# Tuning a minibinder against TsaE

The target was TsaE from Pseudomonadota, a protein involved in making the tRNA modification threonylcarbamoyladenosine. The site consisted of helices near both ends of its sequence, plus a short helical stretch and neighbouring loops.

Target sequence: MHQRRQMEYRIHLSDEAQMCALGEAFALELEPGAVVLLKGDLGSGKTTFAGSVIRGLGCASPVVSPTYTLVEEYITITHLVCHFDLYRLNDPNELEGLGIRDRCDGKRVLLIEWPENGAGALPQAHWEVQIDYADLGRTVCIQGGRPAKAIEAFIAS

Starting 64-residue binder: ESRRLRARKEVLEILLRLAAEDPDSESVRARARAYVEVVKSHPEAQEDEEAREKVRQLEEWLAQ

In silico complex, binder last:
């Protein structure tokens, strides 16, 4: 049985500005083709975090929530980005109609909200981000297969 | 200052620390080049003295 190293960072955030800063810092870690799963309850901050990642990659256009469209695409300075919101997905088989396999091309960064609704049909994640409510703000847990120096620097500041 | 400007100054500082820790990293250089362009594309950052100074420091390092 082969074990892979898993890096985990737990970050407490007191306000929305810190959520935005974390998202922009996390963008520094994304390589072409990265798959990011965004988990958390309704209203926890997933869309705010995803928008901050897209802006951190250099998107000049307004970032639009894909809750109703299920997917939005962006050209940024550094990457092509697909932002999925699977909240309204009824059946994982519907992912085929969204073209997720074609978009998993080794170049596009995939940001996937509500990945639970696509269970069994999603590409392998490089990063998982869990956002939870906390007494005084939010707790964000970021997991990946390698060290994230930008996240370590964010925590140290 | 706005929440977005605060976030960007924090990211600029992160990049300066990464540059200091590994001055020869091509990965950090590539990220710094890209992020400087993000900051320059926003007018609020162009009017903020602290943001301009951090950008200047990164650009000086990138030129080495």
């Amino acid at each position: 049985m082969h074990q892979r190293r898993q890096m985990e960072y737990r970050i407490h955030l007191s306000d929305e500005a810190q959520m935005c800063a974390l998202g922009e810092a996390f963008a520094l870690e994304l390589e072409p083709g990265a798959v990011v799963l965004l988990k958390g309850d309704l209203g926890s901050g997933k869309t705010t975090f995803a928008g901050s990642v897209i802006r951190g990659l250099g998107c000049a256009s307004p970032v639009v929530s894909p809750t109703y469209t299920l997917v939005e695409e962006y050209i940024t300075i550094t990457h092509l980005v697909c932002h999925f919101d699977l909240y309204r997905l009824n059946d994982p088989n519907e992912l085929e109609g969204l073209g997720i396999r074609d978009r998993c091309d080794g170049k596009r960064v995939l940001l996937i909200e509500w990945p639970e609704n696509g269970a069994g049909a999603l590409p392998q994640a490089h990063w998982e981000v869990q956002i939870d409510y906390a007494d005084l703000g939010r707790t964000v847990c970021i997991q990946g297969g390698r060290p994230a120096k930008a996240i370590e620097a964010f925590i140290a500041s | 200052e706005s929440r977005r400007l605060r976030a960007r100054k924090e990211v600029l500082e992160i990049l300066l620390r990464l540059a200091a820790e590994d001055p020869d990293s091509e990965s950090v250089r590539a990220r710094a080049r890209a992020y400087v362009e993000v900051v320059k594309s926003h007018p609020e950052a162009q009017e903020d003295e602290e943001a301009r100074e951090k950008v200047r420091q990164l650009e000086e390092w990138l030129a080495q």

Nothing here was measured; every structure and outcome is a prediction. Each step applied script-chosen mutations to the current lead, meaning the best design so far. Mutations always refer to the binder.

## The two contact helices

Step 1 combined R3K and V11N. Binder Arg3 had formed a salt bridge with target Glu16 and touched Ala17, while Val11 lay against target Glu24 and Ala25. Compared with the starting design, the pair produced far looser predicted binding. No reliable pose emerged. Lysine keeps the charge, so the likelier culprit was polar asparagine in a packed position.

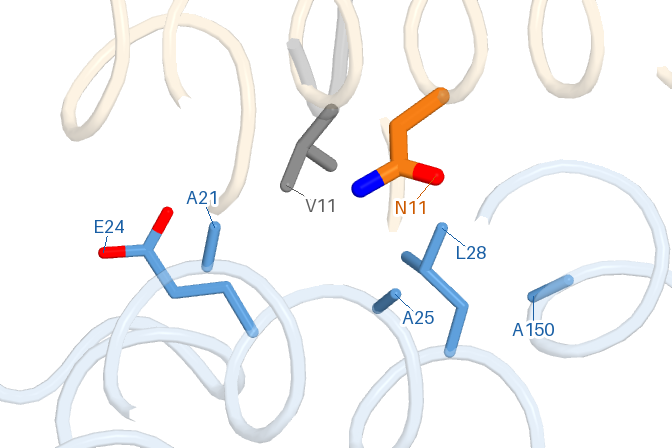
V11N near target Glu24, Ala25 and Leu28, with the old side chain gray, the new one orange and target residues blue. The close-ups each come from a single predicted structure, whose polar contacts are dashed; some don't hold up in repeat predictions, and the text doesn't count them.

Step 2 paired R6M with R31A. Binder Arg6 had grazed target Ala17, and Arg31, on the second helix, had rested on target Leu28 and hydrogen-bonded to its backbone. The variant's computed affinity came out far behind the current lead's. Its placement was uncertain, plausibly because alanine cannot supply that hydrogen bond.

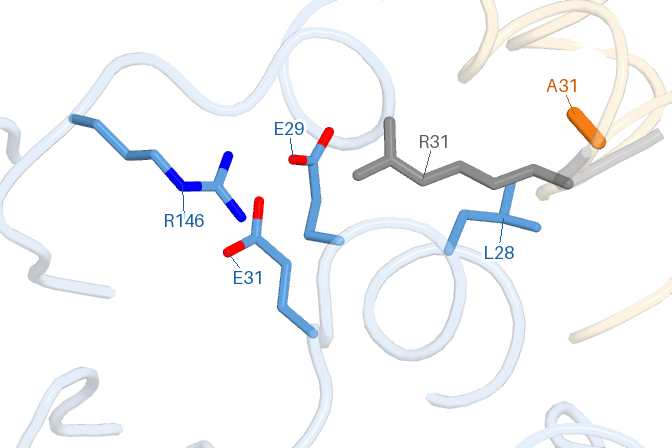
R31A laid onto the earlier pose, near target Leu28 and Glu29.

Step 3 made A7V, Y35D and E37Y. Binder Ala7 had sat against target Cys20 and Ala21, Tyr35 had hydrogen-bonded to target Glu24, and Glu37 had touched target Ile77. In silico, affinity declined sharply. No dependable complex formed; valine may have crowded the target helix, or aspartate may have repelled Glu24.

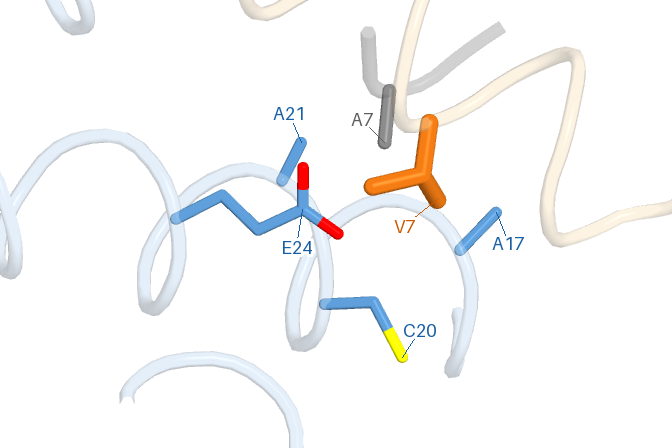
A7V beside target Cys20 and Ala21.

Step 4 introduced R8Y, E10W and Y35K. Binder Arg8 and Tyr35 had both engaged target Glu24, while Glu10 skimmed target Ala21, Phe154 and Ser157. With these mutations, predicted affinity fell steeply. The binding mode was unresolved, and both tryptophan's bulk and the replacement of Glu24's partners were possible causes.

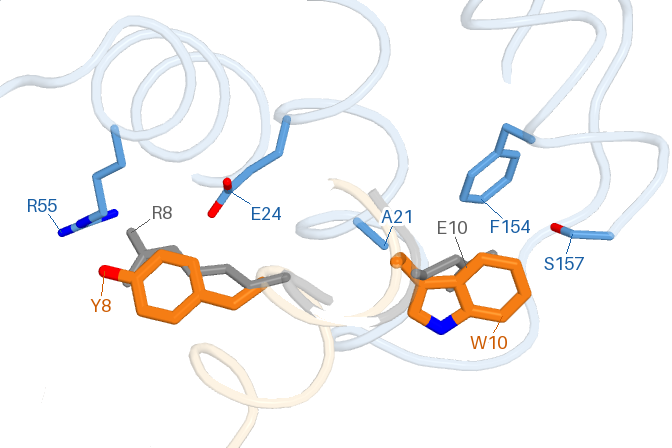
E10W and R8Y near target Ala21, Glu24, Arg55 and Phe154.

Step 5 tried R6E and V38L. Binder Arg6 had lain just within reach of target Ala17, and Val38 had brushed target Arg55 through Gly58 and Ile77. The outcome was a loss of predicted binding, milder than the earlier ones. Without a trustworthy pose, the contacts offered no explanation.

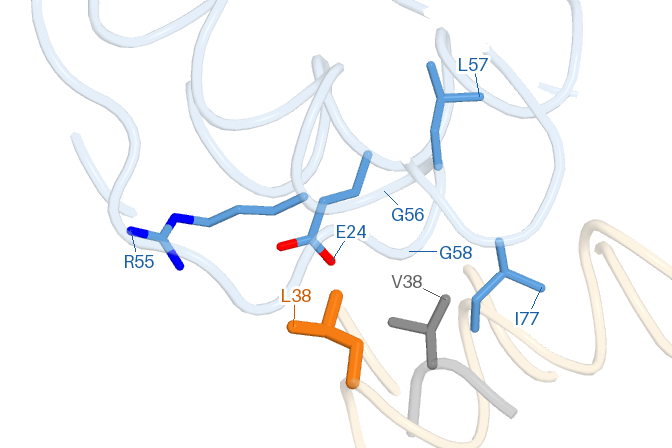
V38L beside target Arg55 through Gly58 and Ile77.

## Around target Ala21, Phe154 and Gly58

Step 6 brought R3P, E10T and I14V. Binder Arg3 had paired with target Glu16, Glu10 had hardly reached the surface, and Ile14 had covered target Ala150, Ala153 and Phe154. The variant was predicted to perform far better and became the current lead.

Binder Thr10 now nestled against target Ala21 and Phe154, and Val14 kept isoleucine's partners. Pro3 and Arg6 rested on target Ala17, with the Glu16 salt bridge gone. Smaller side chains may have let the helix seat more snugly, though no single mutation could be credited.

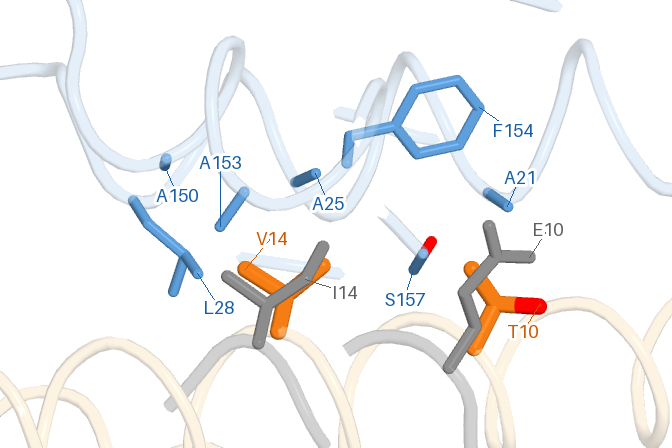
I14V and E10T facing target Ala21, Ala150, Ala153 and Phe154.

Step 7 tested A7L and E37S, where binder Ala7 had met target Cys20 and Ala21 and Glu37 had met target Ile77. Relative to the new lead, they produced much weaker modelled binding. No convincing pose was found, and leucine probably needed more room than the alanine site offered.

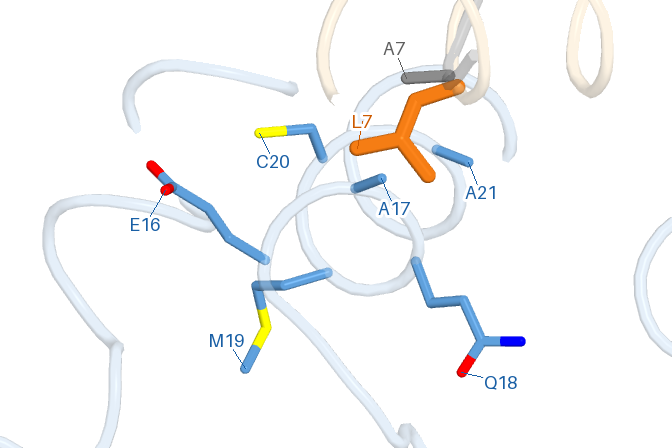
A7L overlaid on the earlier pose, near target Ala17, Cys20 and Ala21.

Step 8 combined R8M and V38I. Binder Arg8 had bridged to target Glu24 while sitting near the similarly charged Arg55, and Val38 had only grazed target Arg55 and Gly58. Predicted affinity came out ahead, and both mutations were kept.

Binder Ile38 settled against target Gly58, Met8 made no stable contact, and Arg4 took over the Glu24 salt bridge. Binder Glu37 left target Ile77. The gain may have reflected better packing, less repulsion from Arg55, or both.

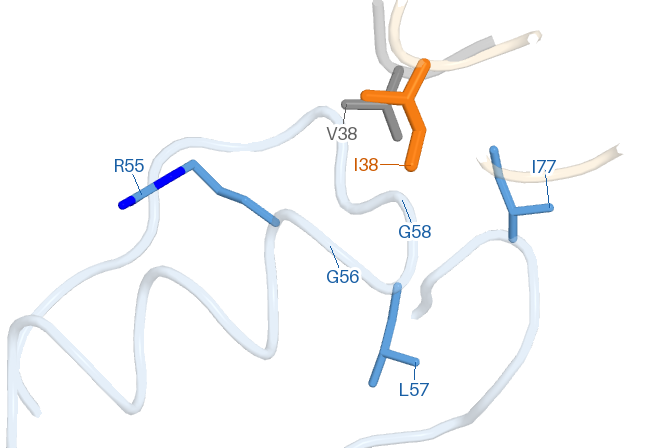
V38I near target Arg55, Gly58 and Ile77.

Step 9 made T10F and Y35H. Binder Thr10 had fitted against target Ala21 and Phe154, and Tyr35 had bonded to target Glu24. In silico, affinity dropped far below the current lead's. The pose was unreliable. A ring at position 10 may have been too large, as suspected for tryptophan, but both variants also replaced Tyr35.

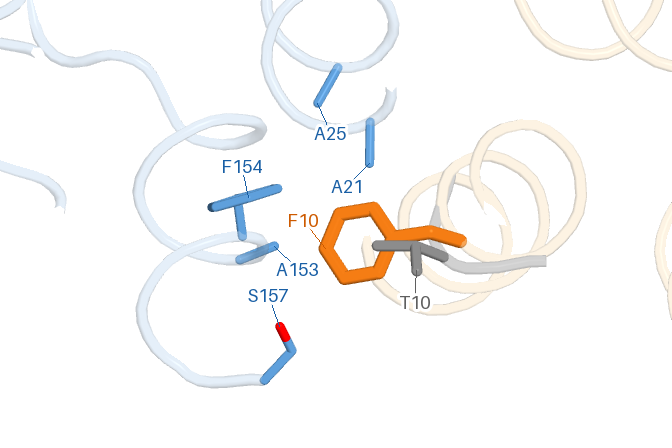
T10F beside target Ala21 and Phe154.

Step 10 paired A7M with L18F. Binder Ala7 had faced target Cys20 and Ala21, while Leu18 lay across target Lys149, Ala150 and Ala153. With this pair, expected affinity fell heavily. No clear docking remained, and either larger side chain could have propped the helix off the surface.

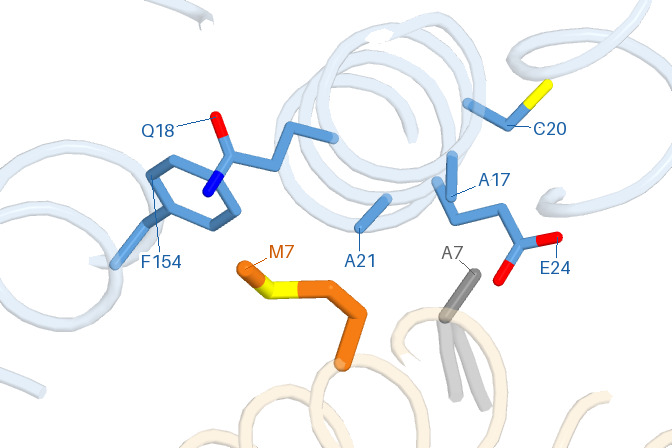
A7M near target Cys20, Ala21 and Glu24.

Step 11 introduced R6V and V14F. Binder Arg6 by now bridged to target Asp15 and touched Ala17; Val14 contacted target Ala150, Ala153 and Phe154. The outcome was a large loss of computed binding. The complex was poorly defined, perhaps because phenylalanine overfilled a patch that had accommodated valine and isoleucine.

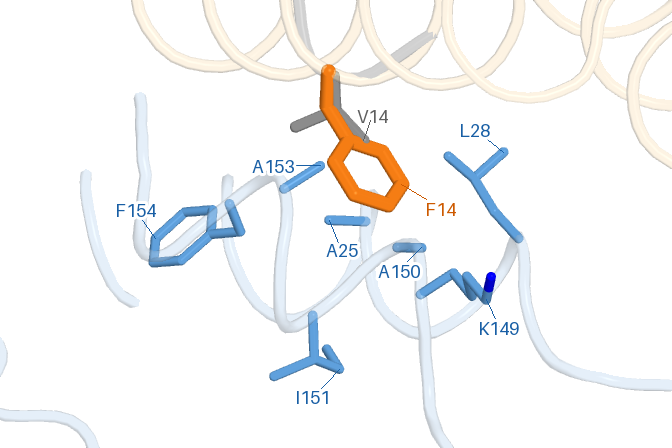
V14F placed on the earlier pose, against target Ala150, Ala153 and Phe154.

Step 12 tried P3R and A7L. Binder Pro3 had touched target Ala17, a helical turn from where Ala7 met target Cys20 and Ala21. The variant performed far worse than the current lead in the prediction. It had no credible pose. Since the starting design had docked with Arg3, leucine was the stronger suspect.

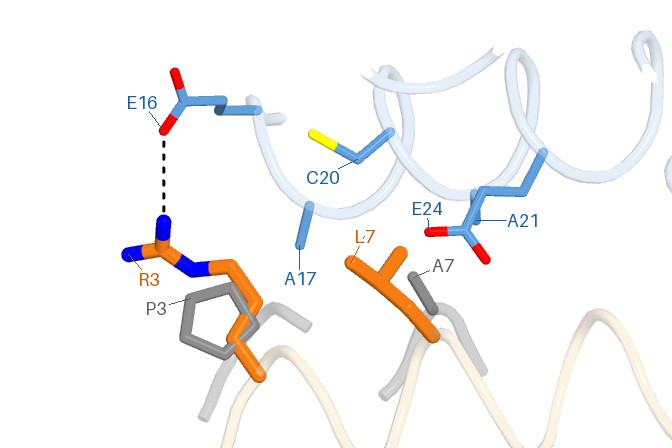
A7L and P3R near target Glu16, Ala17, Cys20 and Ala21.

## Target Leu28 and the edges of the site

Step 13 combined E21K and R31F. Binder Glu21 had skimmed target Lys149, and Arg31 had hydrogen-bonded to the backbone of target Leu28 and Leu30. The mutations produced far looser predicted binding.

Binder Phe31 lay against target Ala27, Leu28 and Gly56, while Lys21 found no lasting partner. Other contacts shifted: binder Val14 left target Ala150, for example, and Arg17 gained a bond to the backbone of target Ala156. The new contacts apparently could not make up for Arg31's hydrogen bonds, although Lys21 might also have been repelled by target Lys149.

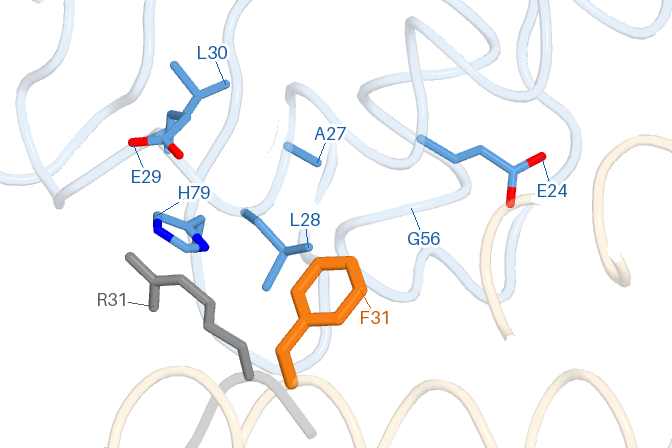
R31F among target Ala27, Leu28, Leu30 and Gly56.

Step 14 made R6V and R17Y. Binder Arg6 had contacted target Asp15 and Ala17, and Arg17 had lain along target Ala153 and Ala156. Computed affinity came out about even, so the current lead stayed. Both new residues kept the packing, while the Asp15 salt bridge disappeared. That suggested the bridge was dispensable and pointed to V14F as the problem in step 11.

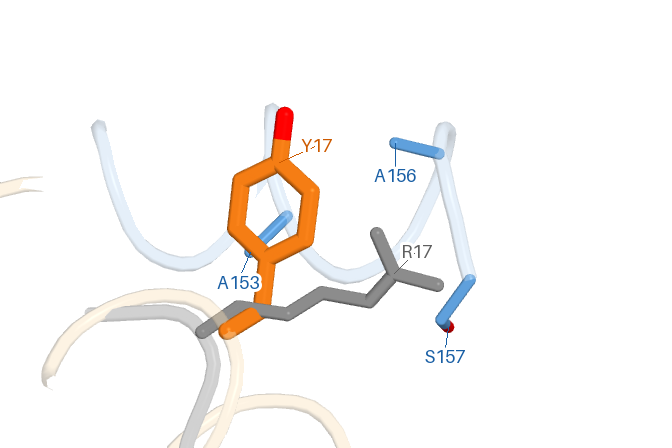
R17Y beside target Ala153, Ala156 and Ser157.

Step 15 brought R4H, L18M and R31Y. Binder Arg4 had paired with target Glu24, Leu18 had leaned on the target's last helix, and Arg31 had held the target backbone at Leu28 and Leu30. In silico, affinity declined severely. No firm pose emerged; losing both arginines' polar contacts was a reasonable explanation.

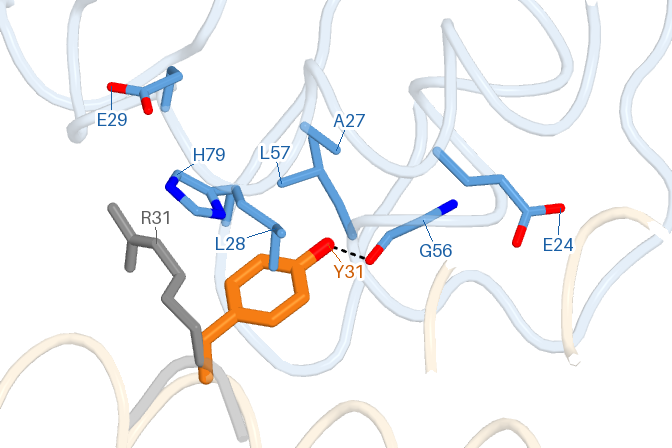
R31Y near target Ala27, Leu28 and Gly56.

## Along the target helix from Glu16 to Leu28

Step 16 paired P3D with R6Q. Binder Pro3 and Arg6 had both touched target Ala17, with Arg6 also bridging to target Asp15. Through these mutations predicted affinity rose, and the variant became the current lead.

Both new residues still met Ala17, and binder Glu37 regained target Ile77. The contacts did not readily explain the gain, since a salt bridge vanished and Asp3 sat near the like-charged target Glu16. Aspartate near a helix's N-terminus often stabilizes it, which may have helped.

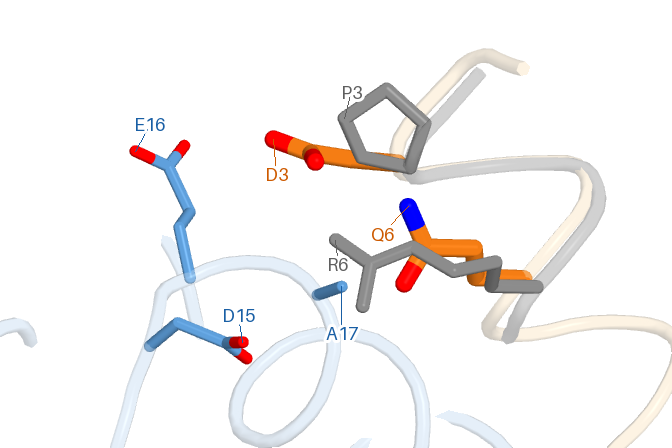
P3D and R6Q beside target Asp15, Glu16 and Ala17.

Step 17 tested A7K and R17F. Binder Ala7 had abutted target Cys20 and Ala21, and Arg17 had stretched over target Ala153, Ala156 and Ser157. The outcome was a major loss of modelled binding. The pose was uncertain, but an aromatic residue had been tolerated at binder position 17, so lysine crowding the alanine site seemed the likelier cause.

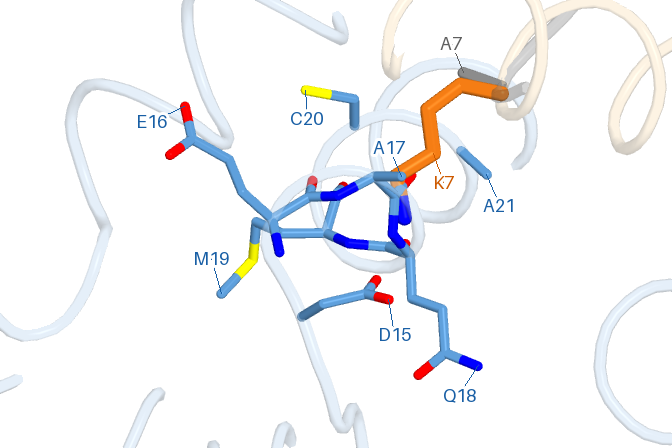
A7K superimposed on the earlier pose, near target Ala17, Cys20 and Ala21.

Step 18 made D3S, V11S and R17A. Binder Asp3 had touched target Ala17, Val11 had pressed on target Glu24, and Arg17 had covered the target's C-terminal end. The variant was predicted to perform far worse than the current lead.

Binder Ser3 kept its contact, but Ser11 only brushed target Ala25 and Leu28, and the new alanine held nothing steadily. Binder Gln6 lost target Ala17, and Leu18 lost target Ala153. The smaller side chains probably removed too much packing surface.

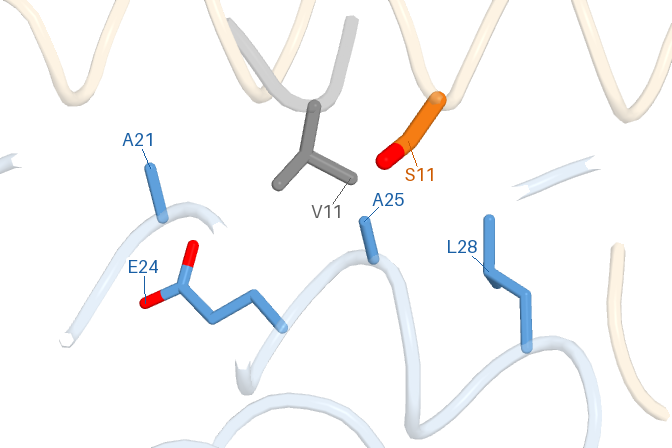
V11S near target Glu24, Ala25 and Leu28.

## The whole interface

The best design came from step 16 and carried R3D, R6Q, R8M, E10T, I14V and V38I. Its interface was confidently modelled, and its predicted binding was far better than the start's.

Final sequence: ESDRLQAMKTVLEVLLRLAAEDPDSESVRARARAYVEIVKSHPEAQEDEEAREKVRQLEEWLAQ

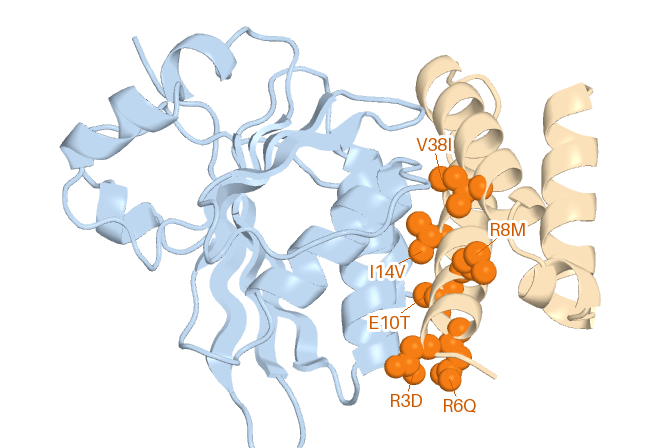
The final complex, with the target pale blue, the binder pale orange and the side chains that differ from the start as orange spheres.

The predictions favored a compact face on the binder's first helix, opposite the target's alanine-rich surface: tiny Ala7 against target Cys20 and Ala21, with small branched Thr10, Val11 and Val14 alongside. Longer binder side chains suited the margins, with Leu15 on target Leu28 and Arg17 and Leu18 on the target's last helix. On the binder's second helix, branched Ile38 met target Gly58.

The favored polar anchors were binder Arg4 and Tyr35 for target Glu24, and binder Arg31 for the backbone of target Leu28 and Leu30. Salt bridges from binder positions 3, 6 and 8 appeared expendable. The predictions argued against anything larger than alanine at binder position 7, aromatics at 10 or 14, small polar residues at 11, and replacing Arg31 or Tyr35, though each of these warnings was inferred from mutations made in combination.